# Side-chain swaps in a minibinder against a GIY-YIG domain protein

The target is a GIY-YIG domain-containing protein from Pseudomonadota: MAFMGANRYAAFAQPWTDHLEKSLNFQQAYAALESLIHSLPSLFSDVTVNFAFGENRPAIGDWLDPLNLGLLATGDGIGSKSGVYFFGSPEGEIIYIGKATKNNLHHRVWDHVKTPQVELDGRRTFPKHGFSERSYTPEQTACILGGDAFLGVVTVSDPELVSMVEVYLHTVHVKTHGCLPCLNKQIG

The starting binder is a helical miniprotein: MLSEEEIEALAEIFGDFIAVYGGMSKEELREALRNDEMKSKVIDKLNDIFDRLGVDSSKFFKRLKSL

Predicted starting complex, target first:
Amino acid sequence: MAFMGANRYAAFAQPWTDHLEKSLNFQQAYAALESLIHSLPSLFSDVTVNFAFGENRPAIGDWLDPLNLGLLATGDGIGSKSGVYFFGSPEGEIIYIGKATKNNLHHRVWDHVKTPQVELDGRRTFPKHGFSERSYTPEQTACILGGDAFLGVVTVSDPELVSMVEVYLHTVHVKTHGCLPCLNKQIG
Amino acid sequence: MLSEEEIEALAEIFGDFIAVYGGMSKEELREALRNDEMKSKVIDKLNDIFDRLGVDSSKFFKRLKSL
Repeated sequence: MAFMGANRYAAFAQPWTDHLEKSLNFQQAYAALESLIHSLPSLFSDVTVNFAFGENRPAIGDWLDPLNLGLLATGDGIGSKSGVYFFGSPEGEIIYIGKATKNNLHHRVWDHVKTPQVELDGRRTFPKHGFSERSYTPEQTACILGGDAFLGVVTVSDPELVSMVEVYLHTVHVKTHGCLPCLNKQIG
Repeated sequence: MLSEEEIEALAEIFGDFIAVYGGMSKEELREALRNDEMKSKVIDKLNDIFDRLGVDSSKFFKRLKSL
């Protein structure tokens, strides 16, 4: 029974085709996060928050790109920090929001995508990604498998704040669109 | 002490959770956050809600109580 996810999404995630205009894009998610930070200076005034790729988010299949090396290859740079991360569809729609709370962004992100397969053109595909064949349809995971999903990363220097940053972003998504991102099973 | 702006932000983040799972309106949450004794109690309630939801947020709520 590899597929159970679509019916389990009914309360928190809706079919992607019916709700394409009802999902957060990266710009909306980043703006929500900036609003959170500015609204809670008692928690965030001494915290460094870094939007690691700015507006130039890499596709996960390009992870050996030198600009992304710190997250993807070595666990140095942004990969050794805590924060939240986003997978987005090629259309820029957010399909997953996750977190790393133990200075382990590289581990958390790569747990979802597993060992890549290197194609003849040097791009990566992810036939064993963590979303495959357990709770999700092939349509929901196609861009992960193919390496076309975009990766966003926001580092947060205080790991103790990260769980609620993720909850907030999930809450904004539910409040705005009536559902979680399609690959998220629950808030948190 | 939380500012009024911070109380409103916390109510926006947690108001639906406490209304659905905690039996407390968003306005009751705002009022509780203005009083140190009630703030501690409502934050404990939020922590219990998120524990039931499987979210590891106890360190966040400990930090919030200290404000």

The site is mostly helical. Target residues Leu36, Leu40, Leu43, Leu161, Met164, Val167, Tyr168 and Ile187 offer a largely hydrophobic surface, bordered by Ser42, the acidic Asp158 and Glu160, and the basic Lys175. The binder meets it with helices 1, 3 and 4 and nearby loops. However plausible they seem, all structures and binding effects here are computed, not measured.

Each candidate makes several swaps in the current lead, the best binder so far, and is compared with it.

## R30K, V55I and L67A

Binder Arg30, in helix 2, has no steady partner on the target. Loop residue Val55 rests on target Val167, and terminal Leu67 covers target Ser42 and Leu43.

The candidate ranks about the same, so the starting design stays. Lys30 remains free, Ile55 reaches target Ile187 and Gly188 instead, and Ala67 only grazes its partners. These shifts may be minor, or may offset one another.

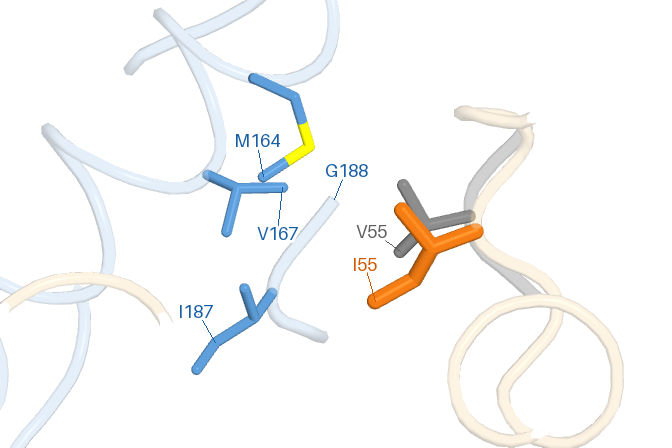
V55I near target Met164, Val167, Ile187 and Gly188, with the old side chain gray, the new one orange and target residues blue. Throughout, dashed lines are the polar contacts of just the one model drawn; the description keeps to bonds found in a majority of the models.

## M1G, I13L and S57A

Binder Met1 makes no lasting contact. Ile13, in helix 1, lies against target Leu36 and Tyr168, while loop residue Ser57 touches target Met164.

Together the swaps are predicted to diminish binding greatly. The binder shifts, none of the new residues holds a contact, and binder Glu6 loses its grip around target Ser42. The displacement probably explains the loss, but cannot be pinned on one swap.

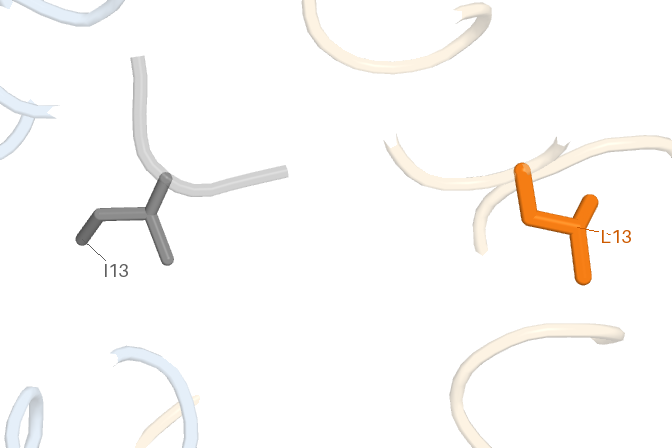
I13L, with the old binder laid onto the new pose and no target residue close enough to draw.

## K45F, L53Q and D56P

In binder helix 3, Lys45 has no steady partner and Leu53 brushes target Gln186 and Ile187. The backbone of loop residue Asp56 hydrogen-bonds to target Ser163.

This candidate ranks far worse. Phe45 finds no partner, Gln53 skims target Gln186, and Pro56 loses the hydrogen bond. Proline restricts the backbone and may distort the loop, though such small contact changes leave the size of the drop unexplained.

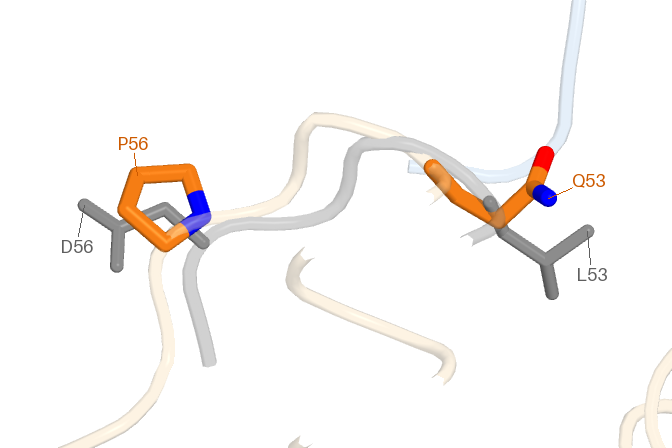
D56P and L53Q, with no target residue near enough to show.

## D16W, R63H and L67H

Binder Asp16, in helix 1, grazes target Lys175. Arg63, in helix 4, forms salt bridges with target Asp158 and Glu160, and Leu67 lies on target Ser42 and Leu43.

By the model, this binder is much less likely to bind, and it has no reliable placement. Histidine is shorter than arginine and mostly neutral, so losing the salt bridges is one plausible cause.

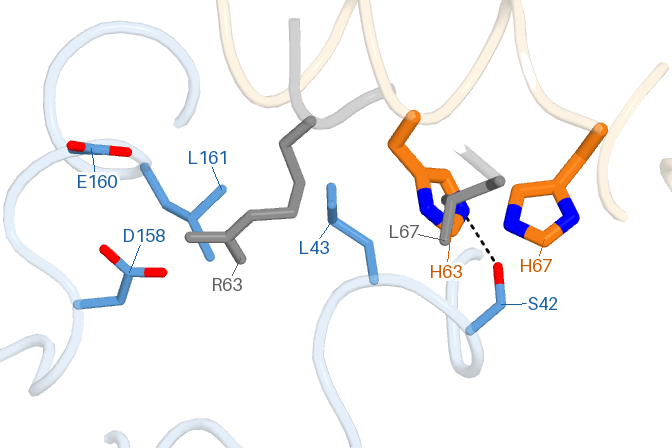
R63H and L67H beside target Ser42, Leu43, Asp158 and Glu160.

## I13L, R30K and I43V

Binder Ile13 contacts target Leu36 and Tyr168. Neither Arg30 nor the binder's Ile43, in helix 3, touches the target steadily.

The combination is predicted to improve binding and becomes the current lead. Leu13 settles on target Val167 and Tyr168, while Lys30 and Val43 stay free. Binder Lys26 also no longer sits near the like-charged target Lys175. Better packing and less repulsion could both help. Since I13L also appeared in a much poorer candidate, its value seems to depend on the accompanying swaps.

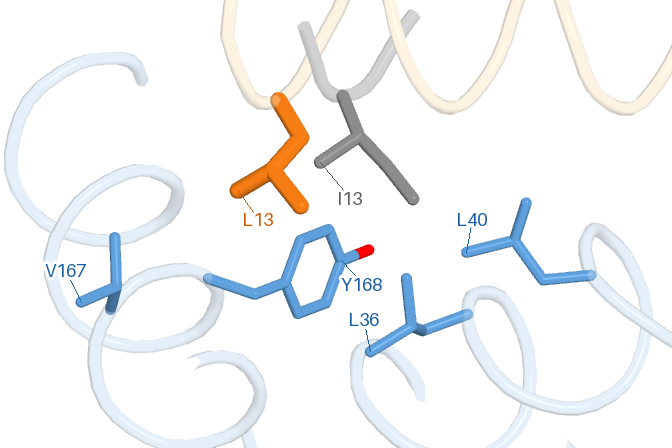
I13L among target Leu36, Leu40, Val167 and Tyr168.

## A9T, L10F and F60W

Ala9 and Leu10, in binder helix 1, both press on target Leu40. Phe60, in helix 4, nestles among target Leu43, Leu161 and Met164.

The swaps are predicted to impair binding severely, and no dependable pose emerges. Each enlarges a side chain already in contact with the target, so crowding is a reasonable suspicion.

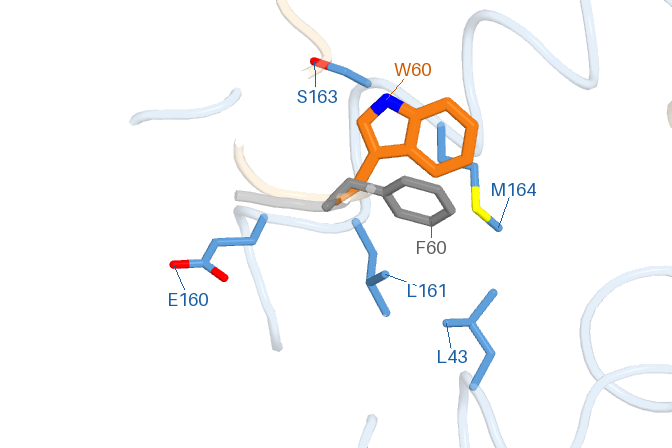
F60W beside target Leu43, Leu161 and Met164.

## S57K, K59E and L67F

In the current lead, Ser57 lightly touches target Ser163 and Met164. Lys59, in helix 4, lies against target Glu160, and Leu67 against target Ser42 and Leu43.

The result ranks far worse, with its position on the target uncertain. K59E puts a negative charge beside an acidic target residue, which may repel it, although the bulkier Lys57 and Phe67 could also contribute.

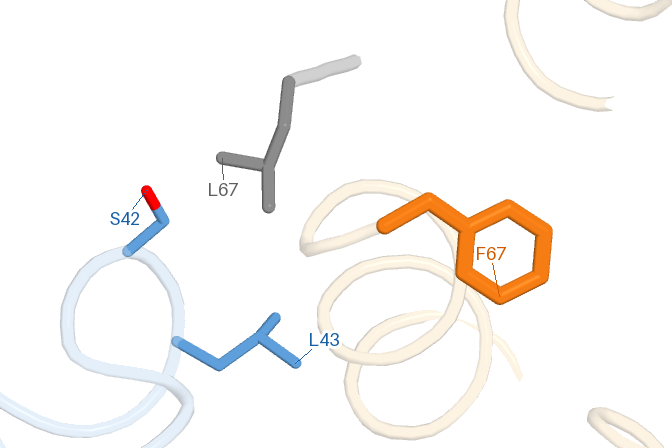
L67F near target Ser42 and Leu43, overlaid on the current lead's pose.

## E6R, Y21E and R63D

Glu6, in binder helix 1, sits against target Leu40, Pro41 and Ser42, hydrogen-bonding to the serine's side chain and backbone. Tyr21, in the same helix, touches target Phe3, and Arg63 pairs with target Asp158 and Glu160.

The model finds this candidate far less likely to bind and cannot place it confidently. Both charge reversals look unfavorable: Arg6 cannot accept hydrogen bonds as glutamate does, and Asp63 would face other acids.

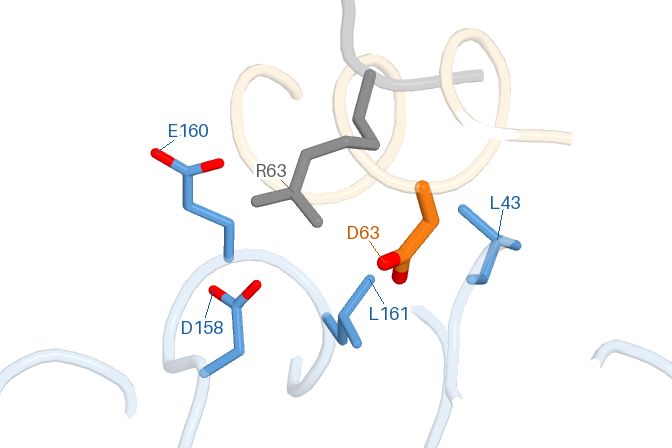
R63D near target Asp158 and Glu160, overlaid on the current lead's pose.

## E6D, K59P and F61V

Binder Glu6 hydrogen-bonds to target Ser42. In helix 4, Lys59 touches target Glu160 and Phe61 touches target Met164.

Predicted binding is sharply diminished, with no trustworthy pose. Aspartate keeps the charge at position 6 but may fall short of the serine. Proline and a smaller hydrophobic residue could also unsettle helix 4.

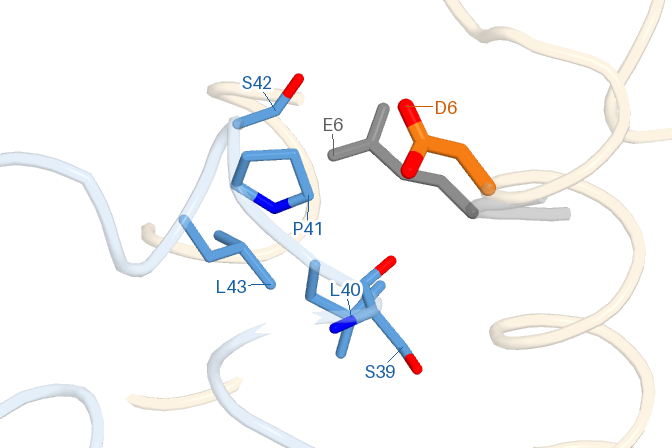
E6D near target Leu40, Pro41 and Ser42, overlaid on the current lead's pose.

## F14M, F17Y and R63L

In binder helix 1, Phe14 meets target Met164, and Phe17 meets target Tyr9, Val167 and Ile187. Arg63 supplies the salt bridges to target Asp158 and Glu160.

This set ranks far below the current lead and yields no convincing complex. Leucine cannot form salt bridges, and Tyr17 would bring a hydroxyl into largely nonpolar surroundings. Either might be costly.

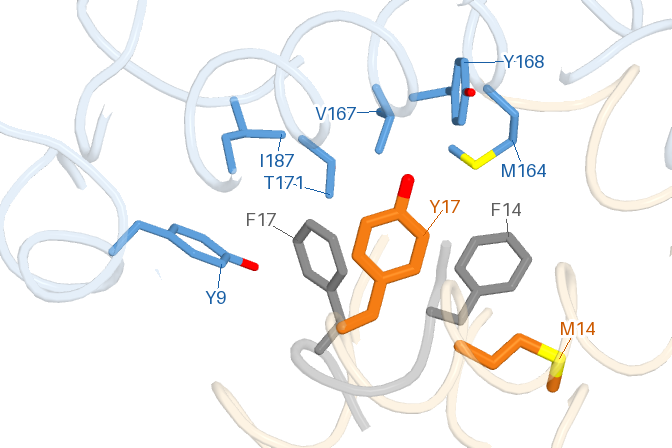
F17Y and F14M near target Met164, Val167 and Ile187, overlaid on the current lead's pose.

## F50M, F60Y and R63A

Phe50, in binder helix 3, covers target Met164 and Val167. Phe60 sits among target Leu43, Leu161 and Met164, and Arg63 reaches the neighboring acids.

These swaps are predicted to impair binding heavily, leaving the pose unresolved. They remove a ring from the hydrophobic center, add a hydroxyl there and delete a charge, so several causes are possible.

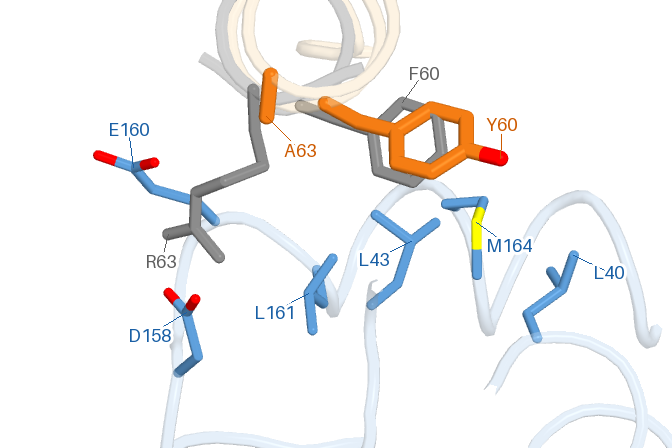
F60Y and R63A with target Leu43, Asp158, Glu160, Leu161 and Met164.

## E5Q, D16M and F60L

Glu5, in binder helix 1, skims target His38 and Ser39, and Asp16 skims target Lys175. Phe60 spans target Leu43, Leu161 and Met164.

The candidate ranks much worse, and the binder moves. Gln5 is free, while Met16 gains target Tyr168, Thr171, Val172 and Lys175. Leu60 keeps only Met164, however, and binder Glu12 loses its salt bridge to target Lys175. Leucine may be too small at position 60, a cost the new packing apparently cannot repay.

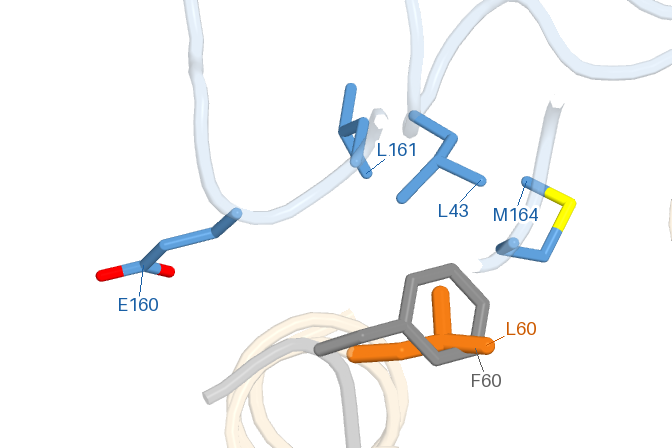
F60L beside target Leu43, Leu161 and Met164.

## D16Y, F60W and L67A

Binder Asp16 just reaches target Lys175, Phe60 occupies the patch of target Leu43, Leu161 and Met164, and Leu67 covers target Ser42 and Leu43.

By the model, binding is far less likely. Tyr16 finds no steady partner, Trp60 keeps the phenylalanine's partners, and Ala67 only brushes target Ser42. The contacts explain little. As L67A appeared earlier without net harm and F60W has now accompanied two large drops, the larger ring is a suspect.

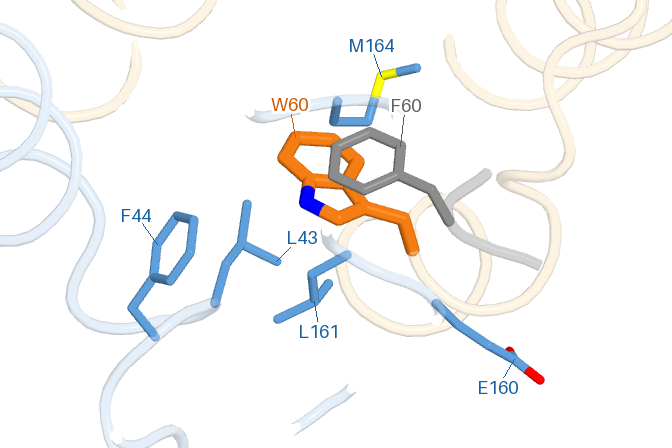
F60W among target Leu43, Phe44, Leu161 and Met164.

## R52S, L53R and L67A

In binder helix 3, Arg52 grazes target Phe3, and Leu53 grazes target Phe3 and Gln186. Leu67 rests on target Ser42 and Leu43.

This candidate ranks worse. Ser52 loses touch with the target, Arg53 skims target Gln186, and Ala67 barely reaches target Ser42. Thinner packing at the edges may add up, though L67A has not always brought a penalty.

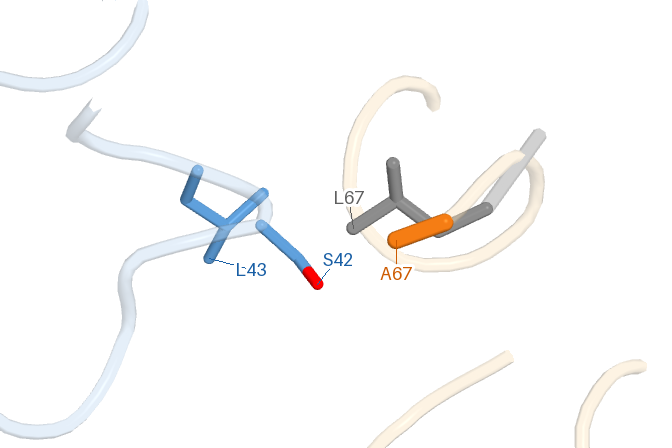
L67A next to target Ser42 and Leu43.

## E5A, L10V and F61Y

Binder Glu5 lies loosely by target His38 and Ser39. Leu10 contacts target Leu40, and Phe61 contacts target Met164.

The swaps are predicted to diminish binding greatly, and the model settles on no firm pose. Valine is shorter than leucine and less suited to a helix, while tyrosine adds polarity near the hydrophobic center. Which matters more is unknown.

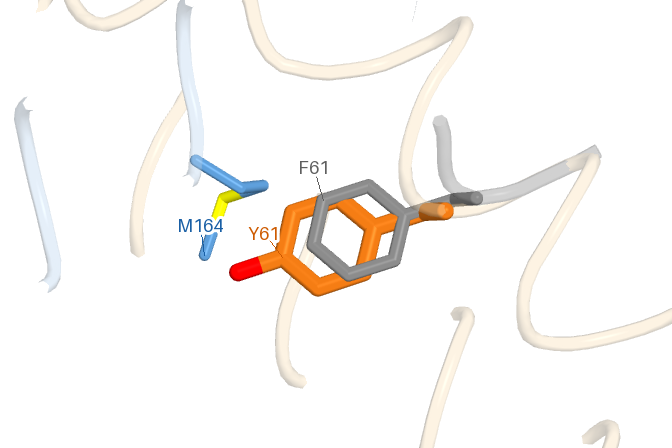
F61Y beside target Met164.

## L10M, L53F and L67E

Binder Leu10 sits on target Leu40, Leu53 brushes target Phe3 and Gln186, and Leu67 lies over target Ser42 and Leu43.

The variant ranks far worse and cannot be placed reliably. Glu67 would bring a charge against a target leucine. Position 10 may also be particular about shape, since phenylalanine, valine and methionine have each accompanied a large drop.

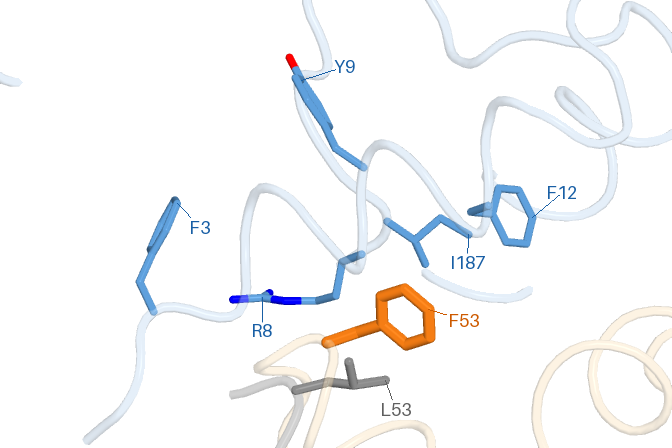
L53F near target Phe3, Tyr9, Phe12 and Ile187.

## E12Q, F17I and R63Q

Glu12, in binder helix 1, holds target Lys175 through a salt bridge and a backbone hydrogen bond. Phe17 contacts target Tyr9, Val167 and Ile187, and Arg63 pairs with target Asp158 and Glu160.

Binding is predicted to be badly impaired, with no credible pose. The neutral glutamines remove charge pairing on both sides of the site, a likely cause. Isoleucine, which branches close to the backbone, may also fit poorly at position 17.

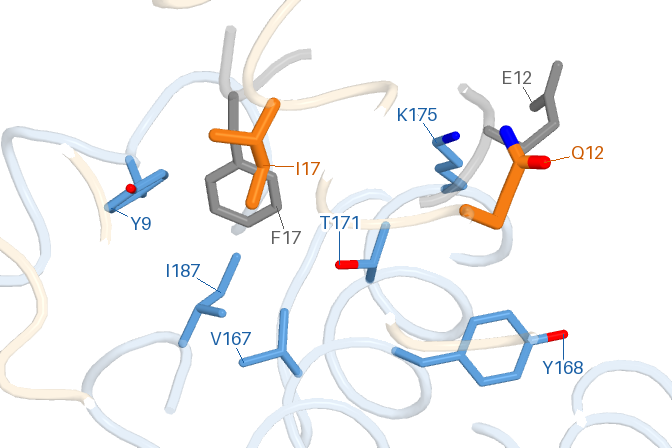
F17I and E12Q near target Val167, Lys175 and Ile187, overlaid on the current lead's pose.

## D16Y, F17L and D56F

Binder Asp16 grazes target Lys175, Phe17 lies against target Tyr9, Val167 and Ile187, and the Asp56 backbone hydrogen-bonds to target Ser163.

These swaps are predicted to boost binding, and the candidate becomes the current lead. Tyr16 spreads over target Thr171, Val174, Lys175 and Ile187, while Leu17 meets target Val167, Thr171 and Ile187. Binder Leu13 adds target Leu36 and Met164. Phe56 has no steady partner, so its lost hydrogen bond seems dispensable, as do the lost contacts of binder Phe14 and Phe61 with target Met164.

Tyr16 found no partner when combined with F60W and L67A. The smaller Leu17 may make room for it here, though no candidate isolates that effect.

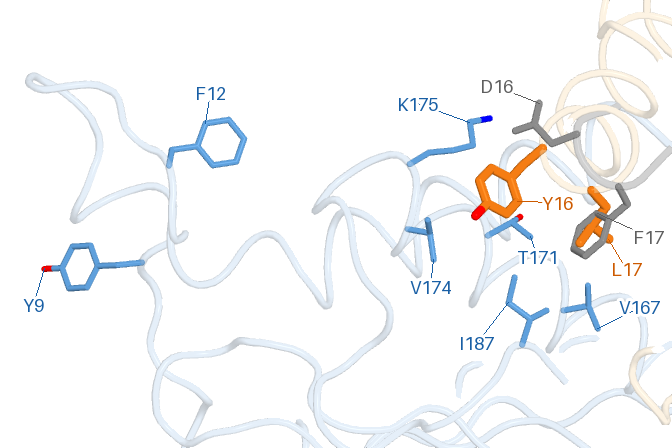
F17L and D16Y against target Val167, Thr171, Val174, Lys175 and Ile187.

## The resulting design

The best design overall carries I13L, D16Y, F17L, R30K, I43V and D56F. It ranks far better than the start, and its predicted interface is confident.

Its sequence is: MLSEEEIEALAELFGYLIAVYGGMSKEELKEALRNDEMKSKVVDKLNDIFDRLGVFSSKFFKRLKSL

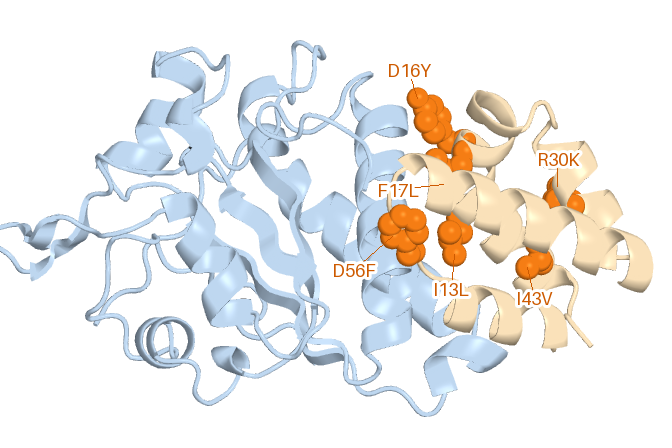
The whole complex, with the target pale blue, the binder pale orange and side chains that differ from the start as orange spheres.

## What this target wants from a binder

Because swaps came in groups, these preferences are inferences. The predictions favor a continuous hydrophobic face. Binder Ala9 and Leu10 cover target Leu40, Leu13 meets target Leu36, Met164 and Tyr168, and Phe50 and Val55 meet target Val167. Tyr16 with Leu17 extends that face to target Thr171 and Ile187. Phenylalanine appears best at binder position 60, against target Leu43, Leu161 and Met164, where larger, smaller and more polar replacements all accompany large predicted losses. Leucine is the safer choice at position 67, although alanine is tolerated in one combination.

Around this face, the predictions favor complementary polar groups: binder Glu6 at target Ser42, Glu12 at target Lys175, and Lys59 and Arg63 by the acidic target residues Glu160 and Asp158. Every candidate lacking Arg63 ranks far worse. The changes to avoid, by the model, are removing or reversing these charges, reshaping positions 10 and 60, and placing proline in or just before helix 4.